Q: What is the target, and where does the binder sit?

A: It is LexA from Pseudomonadota, the repressor of the bacterial DNA damage response. The binder, a nanobody, is modelled against a site formed by helices and neighbouring loops. All effects on binding are estimated from computed structures, with no experimental test.

Q: Both chains are numbered sequentially, without an antibody numbering scheme.

The target is: MTPRQEQVLAFVRRFKAENQMPPTRMEIAAHFGFRSPNAAEEHLRALAKKGHVFLKPNCARGIYVTGD

The starting nanobody is: DVQLVESGGGSVQAGGSLRLSCAASGKIPSIFNMGWFRQAPGKEREGVAAGLIRLGSTYYADSVKGRFTVSLDNAENTVYLQMNSLKPEDTALYYCAAKDFPSLFLLRASRMDYWGQGTQVTVSS

A model of the two together, with the target as the first chain:
Amino acid sequence: MTPRQEQVLAFVRRFKAENQMPPTRMEIAAHFGFRSPNAAEEHLRALAKKGHVFLKPNCARGIYVTGD
Amino acid sequence: DVQLVESGGGSVQAGGSLRLSCAASGKIPSIFNMGWFRQAPGKEREGVAAGLIRLGSTYYADSVKGRFTVSLDNAENTVYLQMNSLKPEDTALYYCAAKDFPSLFLLRASRMDYWGQGTQVTVSS
């Protein structure tokens, strides 16, 4: 993982612990200062390709960390 | 650290309006989670309005819905509480508070990380 991908994964974990649900792409983008939710989606897809998350289609909060 | 400074308190007759300001300084995250709380004498501090203000995710206590509105300036470092149709039961010391991590539901004082000194609001009949 890149350092940014590690940060995104850590944020997803902490957000879920704090709020009992995963963050949206907009919330991720806002936290990291990305220009758009699309930038958050790109990081999430990279994490999913590396097996760190599962992304449920058509679900705004459908981000599930692998290995719990 | 984040520092919070409230202003805009004062005395007003019932039915009147006041606007409170909370200026934030220090290490401000790009997403800013904060809220307004109040404490009347002899009562517990209660949440008035809180949330992810920059994202428009603001939650209001039932006792103030429709009368109080949160807004922010263009710099995102100052948050306002517009208080309309004020009642004597709104008399309290008003605080702004902030959390340094996004939380969706922050009307609970025990979950806030930073507090201002408070500004007094007095509503006379």
């Amino acid at each position: 993982m890149t350092p940014r991908q590690e940060q995104v994964l850590a944020f997803v974990r902490r957000f879920k612990a704090e709020n009992q649900m995963p963050p949206t792409r907009m919330e991720i983008a806002a936290h990291f200062g990305f220009r758009s939710p699309n930038a958050a989606e790109e990081h999430l897809r990279a994490l999913a390709k590396k097996g760190h998350v599962f992304l449920k289609p058509n679900c705004a909060r459908g981000i599930y960390v692998t290995g719990d | 650290d984040v520092q919070l400074v409230e202003s805009g308190g004062g005395s007003v007759q019932a039915g009147g309006s006041l606007r409170l300001s909370c200026a934030a300084s220090g290490k401000i995250p790009s997403i800013f989670n904060m809220g307004w709380f109040r404490q009347a004498p002899g009562k517990e501090r209660e949440g008035v309005a809180a949330g992810l203000i920059r994202l428009g995710s603001t939650y209001y206590a039932d006792s103030v819905k429709g009368r109080f509105t949160v807004s922010l300036d263009n710099a995102e470092n100052t948050v306002y509480l517009q208080m309309n149709s004020l009642k004597p039961e709104d008399t309290a010391l008003y605080y702004c508070a902030a959390k340094d991590f996004p939380s969706l539901f922050l009307l609970r004082a025990s979950r806030m990380d930073y507090w201002g000194q408070g500004t007094q609001v007095t509503v006379s009949s």

Which residues meet at the outset?

A: From the binder's CDR3, F101, P102 and L104 cover a largely hydrophobic patch including target F11, F15 and M21, while K99 and R111 form salt bridges with target E18. In CDR2, L55 rests on target M26 and E27. In CDR1, S30 and I31 meet target A30 and H31.

Q: Each step changes the incumbent, the best binder so far. What does L55K do?

A: It is expected to hurt. Leucine lies against target M26 and E27, whereas the lysine variant cannot be placed reliably. Despite the nearby glutamate, this spot probably suits a nonpolar side chain.

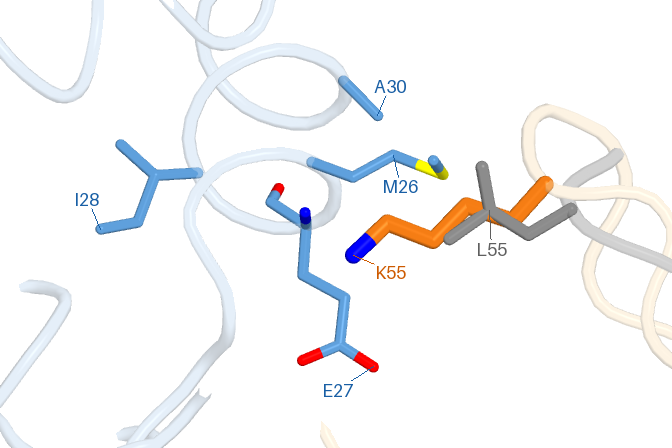
L55K laid onto the earlier pose near target M26, E27, I28 and A30, with the old side chain gray, the new one orange and target residues blue. Dashes in these pictures mark polar contacts in a single prediction; the text counts only contacts that most of the models share.

Q: And S103K, in CDR3?

A: The modelled interface holds level. Serine only grazes target E18 and N19. Lysine lies against E18 and hydrogen-bonds to its backbone, and binder I31 gains contact with target E27, but these additions bring no net benefit. S103 stays.

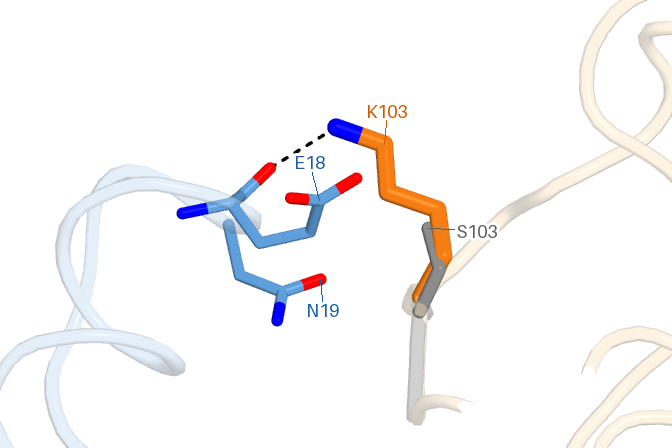
S103K beside target E18 and N19.

Q: What about F32K, in CDR1?

A: This is expected to help, and it is kept. Phenylalanine has no lasting target contact, and lysine just brushes target H31. Binder S30 also loses its hydrogen bond to H31, and binder I31 leaves target A30 and H31, so the contacts do not explain the gain.

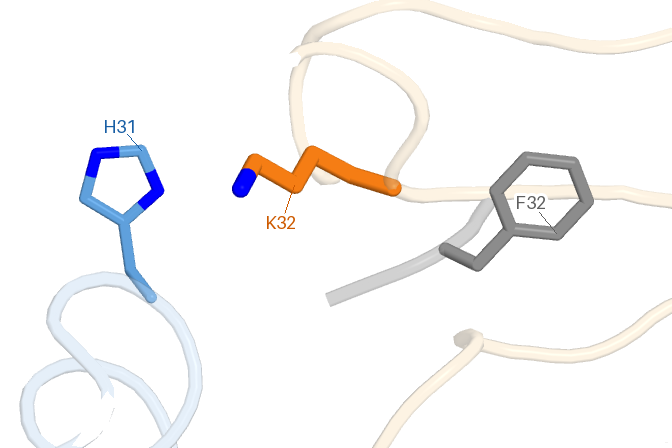
F32K beside target H31.

Q: How does K32Q/F101T/S103N fare?

A: The modelled interface deteriorates sharply, leaving no reliable pose. Binder K32 and S103 touch the target only lightly, but F101 spreads across target F11, R14, F15 and E18. Trading that ring for a small polar threonine is a plausible cause, though the changes are not separated.

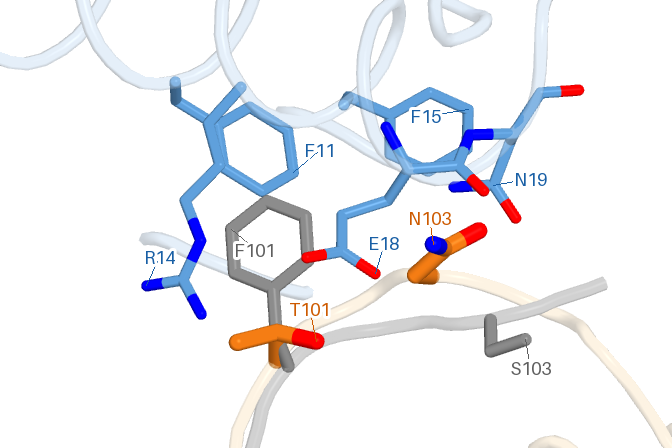
F101T and S103N laid onto the earlier pose near target F11, R14, F15, E18 and N19.

Q: What follows from I28T, in the binder's CDR1?

A: The prediction is essentially unchanged. Neither side chain keeps contact with the target, which may be why polarity matters little here. The incumbent stands.

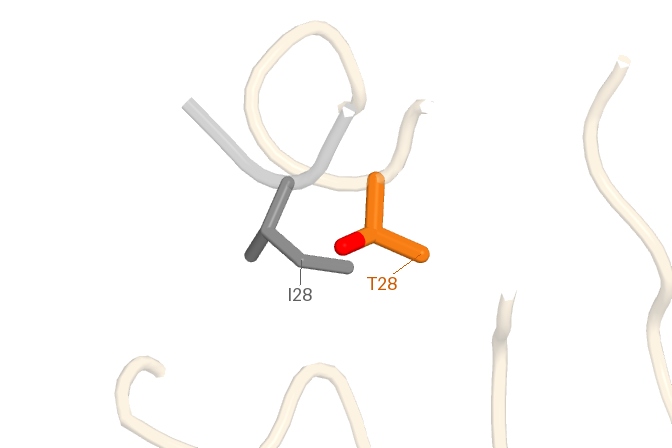
I28T, with no target residue close enough to draw.

Q: And F105R, in CDR3?

A: It is expected to hurt. Phenylalanine lies against target N19, and with arginine the binder's placement becomes uncertain. A flat ring may cover that amide better than a flexible, charged chain.

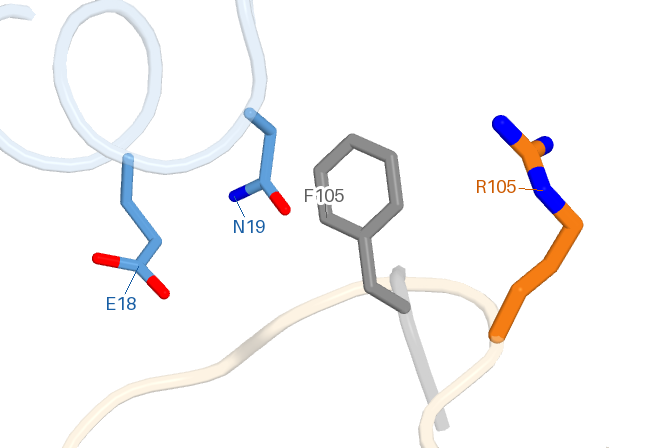
F105R near target E18 and N19.

Q: What happens with L55F?

A: The modelled interface deteriorates. In the incumbent, leucine touches target M26, E27 and A30, while phenylalanine retains only A30. Both are hydrophobic, so shape appears to matter too.

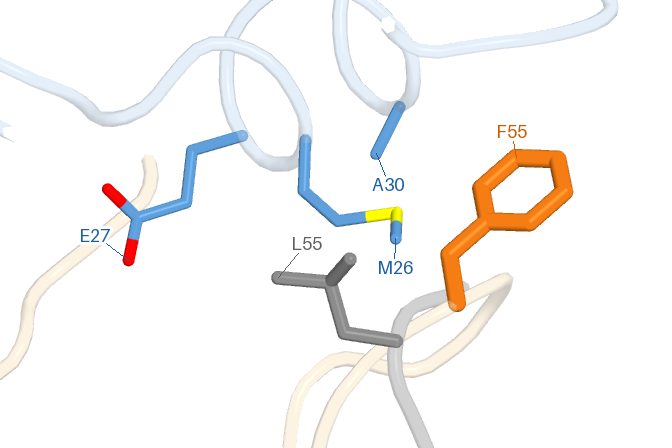
L55F beside target M26, E27 and A30.

Q: What about its neighbour, with R54P?

A: The outlook stays about the same. Arginine skims target A30 and G33, and proline settles against A30. That closer contact is not enough to displace the incumbent.

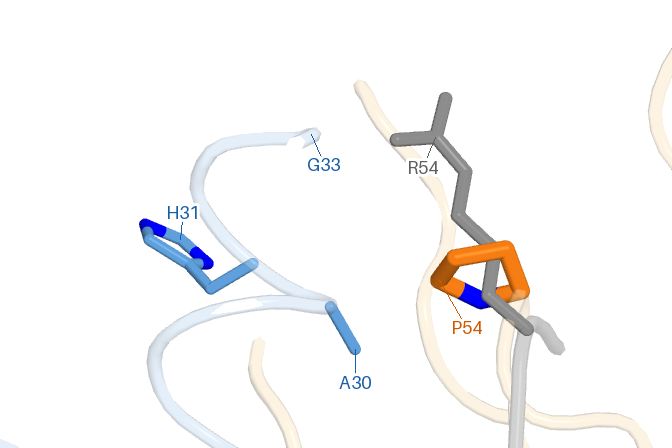
R54P near target A30, H31 and G33.

Q: How does L55N/S103Y/R111A turn out?

A: It is expected to hurt badly, and no dependable pose emerges. The step removes the leucine resting on target M26, E27 and A30, enlarges a serine that grazes target N19, and removes the arginine bonded to target E18's backbone. Losing leucine fits the earlier results, but any of these could contribute.

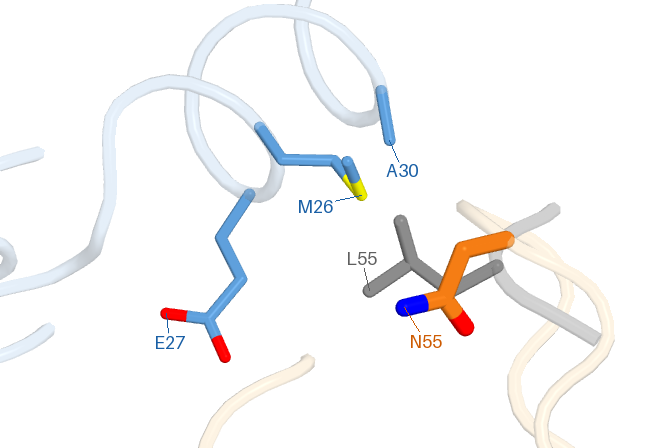
L55N laid onto the earlier pose near target M26, E27 and A30.

Q: And S57T/L106A/R111K?

A: The modelled interface improves, and all three changes carry forward. Binder positions 57 in CDR2 and 106 in CDR3 have no persistent target contact before or after. At 111, arginine's hydrogen bond to target E18's backbone gives way to a glancing touch from lysine. The contacts offer no explanation, and no single change can take the credit.

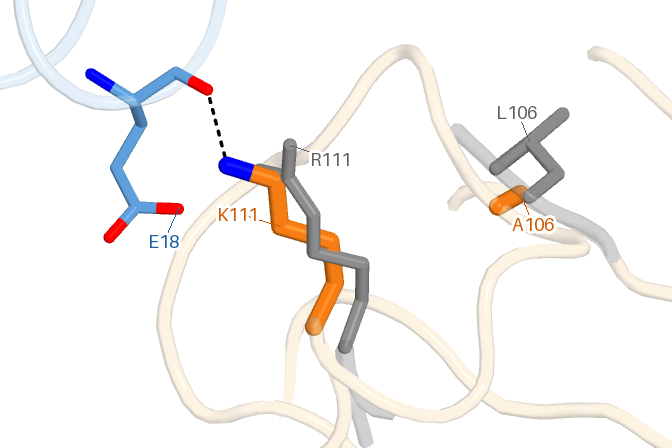
R111K and L106A, with target E18.

Q: What does P102F do in CDR3?

A: It is expected to help, and joins the incumbent. Phenylalanine preserves proline's contacts with target F11 and F15 and the backbone hydrogen bond to target N19, while reaching target A30 and H31 as well. Binder R54 loses a contact with A30. The larger ring probably fills the space between the helices more fully, burying more nonpolar surface.

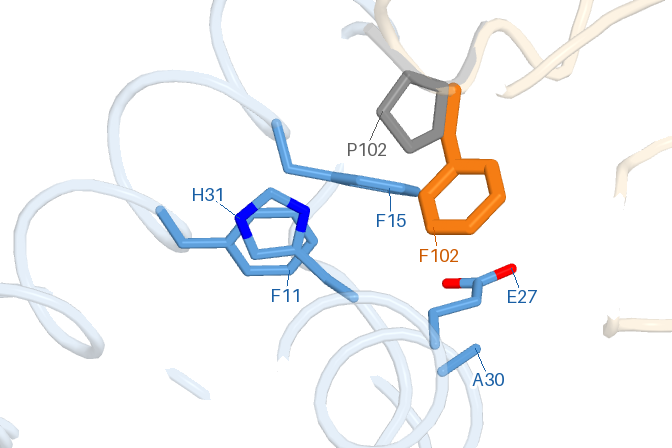
P102F among target F11, F15, E27, A30 and H31.

Q: What comes of F105P?

A: The modelled interface deteriorates severely. Proline gives up the contact with target N19. Binder K111 also loses a salt bridge with target E18 and a hydrogen bond to its backbone, both present in the current incumbent. Besides removing the aromatic ring, proline may reshape the loop by restricting its backbone.

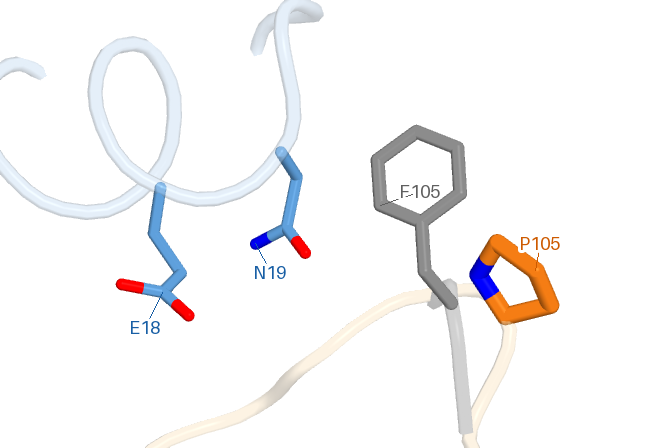
F105P near target E18 and N19.

Q: And L55R/D100Y/F105H?

A: This combination is expected to hurt greatly, with no trustworthy placement. It replaces the leucine on target M26, E27 and A30, an aspartate just touching target R14, and the phenylalanine on target N19. Other changes at binder 55 and 105 are unfavourable alone, but the blame here cannot be divided.

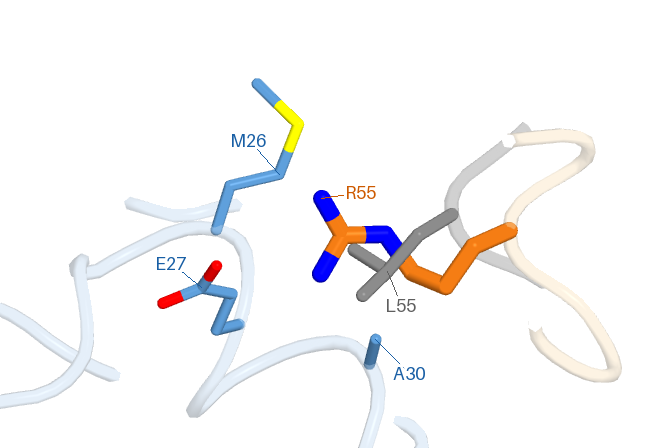
L55R beside target M26, E27 and A30.

Q: What about A109P, further along CDR3?

A: It is predicted to make little difference. Neither alanine nor proline engages the target steadily, and the loop seems to tolerate rigidity here. A109 remains.

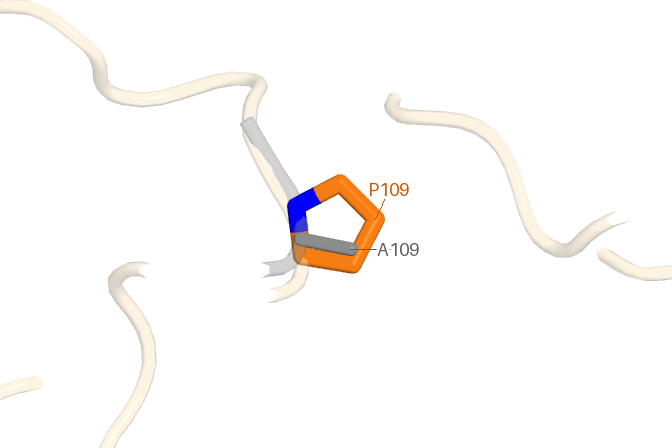
A109P, with no target residue near enough to show.

Q: How does F102H compare?

A: The modelled interface deteriorates. Histidine keeps the contacts with target F11 and F15 and the backbone bond to N19, and adds a hydrogen bond to target H31, but no longer fits snugly against A30 and H31. Broad nonpolar coverage seems worth more here than that extra bond.

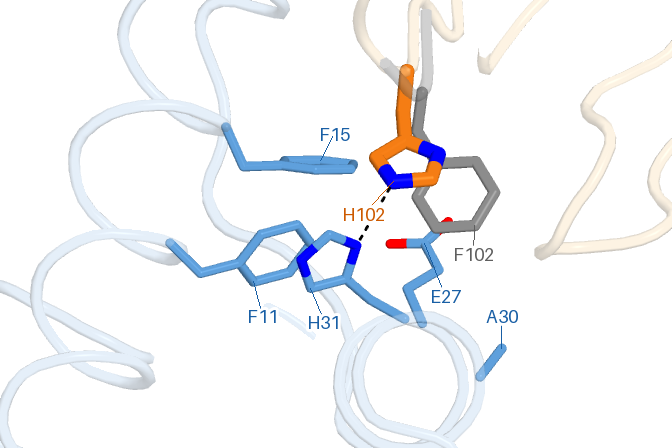
F102H among target F11, F15, E27, A30 and H31.

Q: And L55D?

A: It is expected to hurt a great deal. Leucine's fit against target M26, E27 and A30 gives way to an unresolved pose. Aspartate offers little nonpolar surface, and repulsion from E27 may add to the cost.

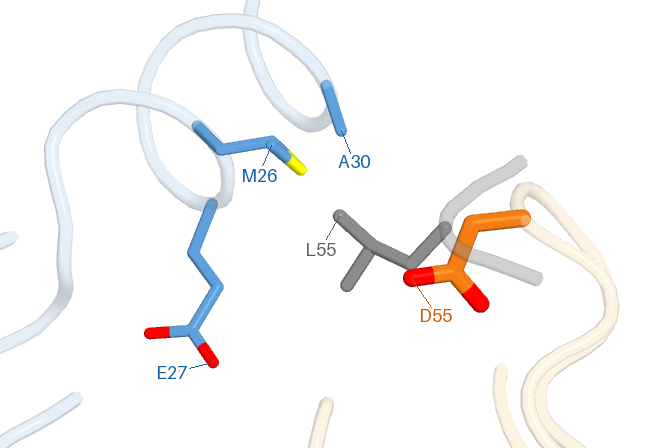
L55D beside target M26, E27 and A30.

Q: What does N33T do in CDR1?

A: The modelled interface improves, so threonine is adopted. Neither residue holds a target contact. Elsewhere, binder D100 gains a salt bridge with target R14, while binder K111 loses its own with target E18. The benefit may be indirect, through how the loops sit.

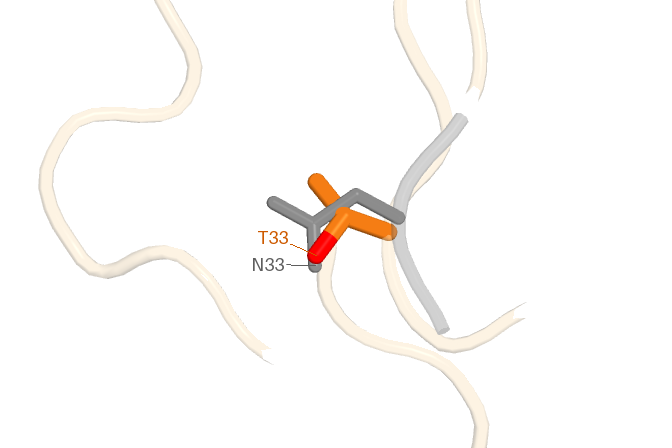
N33T, with no target residue within drawing range.

Q: What about L55W?

A: It is expected to hurt substantially. Tryptophan keeps target E27 and A30, loses M26 and reaches F11 and F15, while binder F102 loses contact with F15. The bulky ring appears to compete for space that CDR3 already fills. Leucine stays.

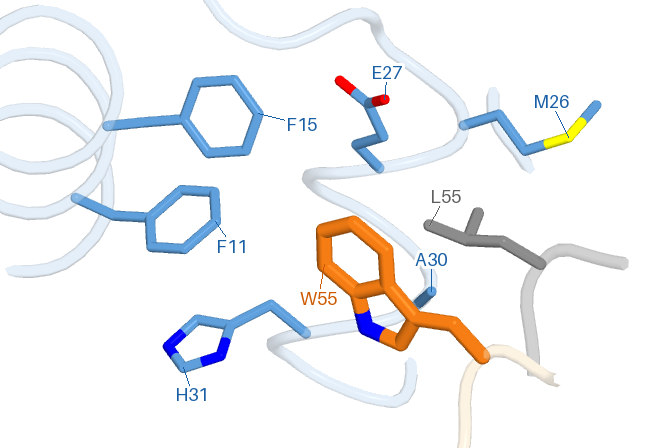
L55W among target F11, F15, M26, E27, A30 and H31.

Q: Which design is best overall?

A: The incumbent carrying F32K/N33T/S57T/P102F/L106A/R111K. Its modelled interface is far better than the starting one and is predicted with confidence.

Its sequence is: DVQLVESGGGSVQAGGSLRLSCAASGKIPSIKTMGWFRQAPGKEREGVAAGLIRLGTTYYADSVKGRFTVSLDNAENTVYLQMNSLKPEDTALYYCAAKDFFSLFALRASKMDYWGQGTQVTVSS

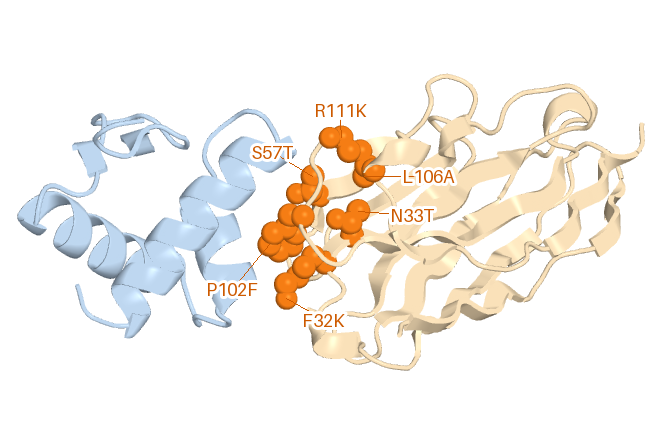
The final complex, with the target pale blue, the binder pale orange and side chains that differ from the start as orange spheres.

Q: What does this target want from a binder?

A: The predictions favour a hydrophobic CDR3 core. Binder F101 and F102 cover target F11 and F15, with F102 extending to A30 and H31, and L104 covers F15, N19 and M21. Target N19 hydrogen-bonds to the binder backbone at 102 and 104 and lies against binder F105. Alongside, binder K99 and D100 pair with the opposite charges of target E18 and R14, although these binder residues and F101 are never changed alone, and L104 is never changed.

In CDR2, the models prefer leucine's moderate, branched, nonpolar shape at 55, against target M26, E27 and A30. They disfavour charged or aromatic replacements there, histidine in place of phenylalanine at 102, and arginine or proline at 105.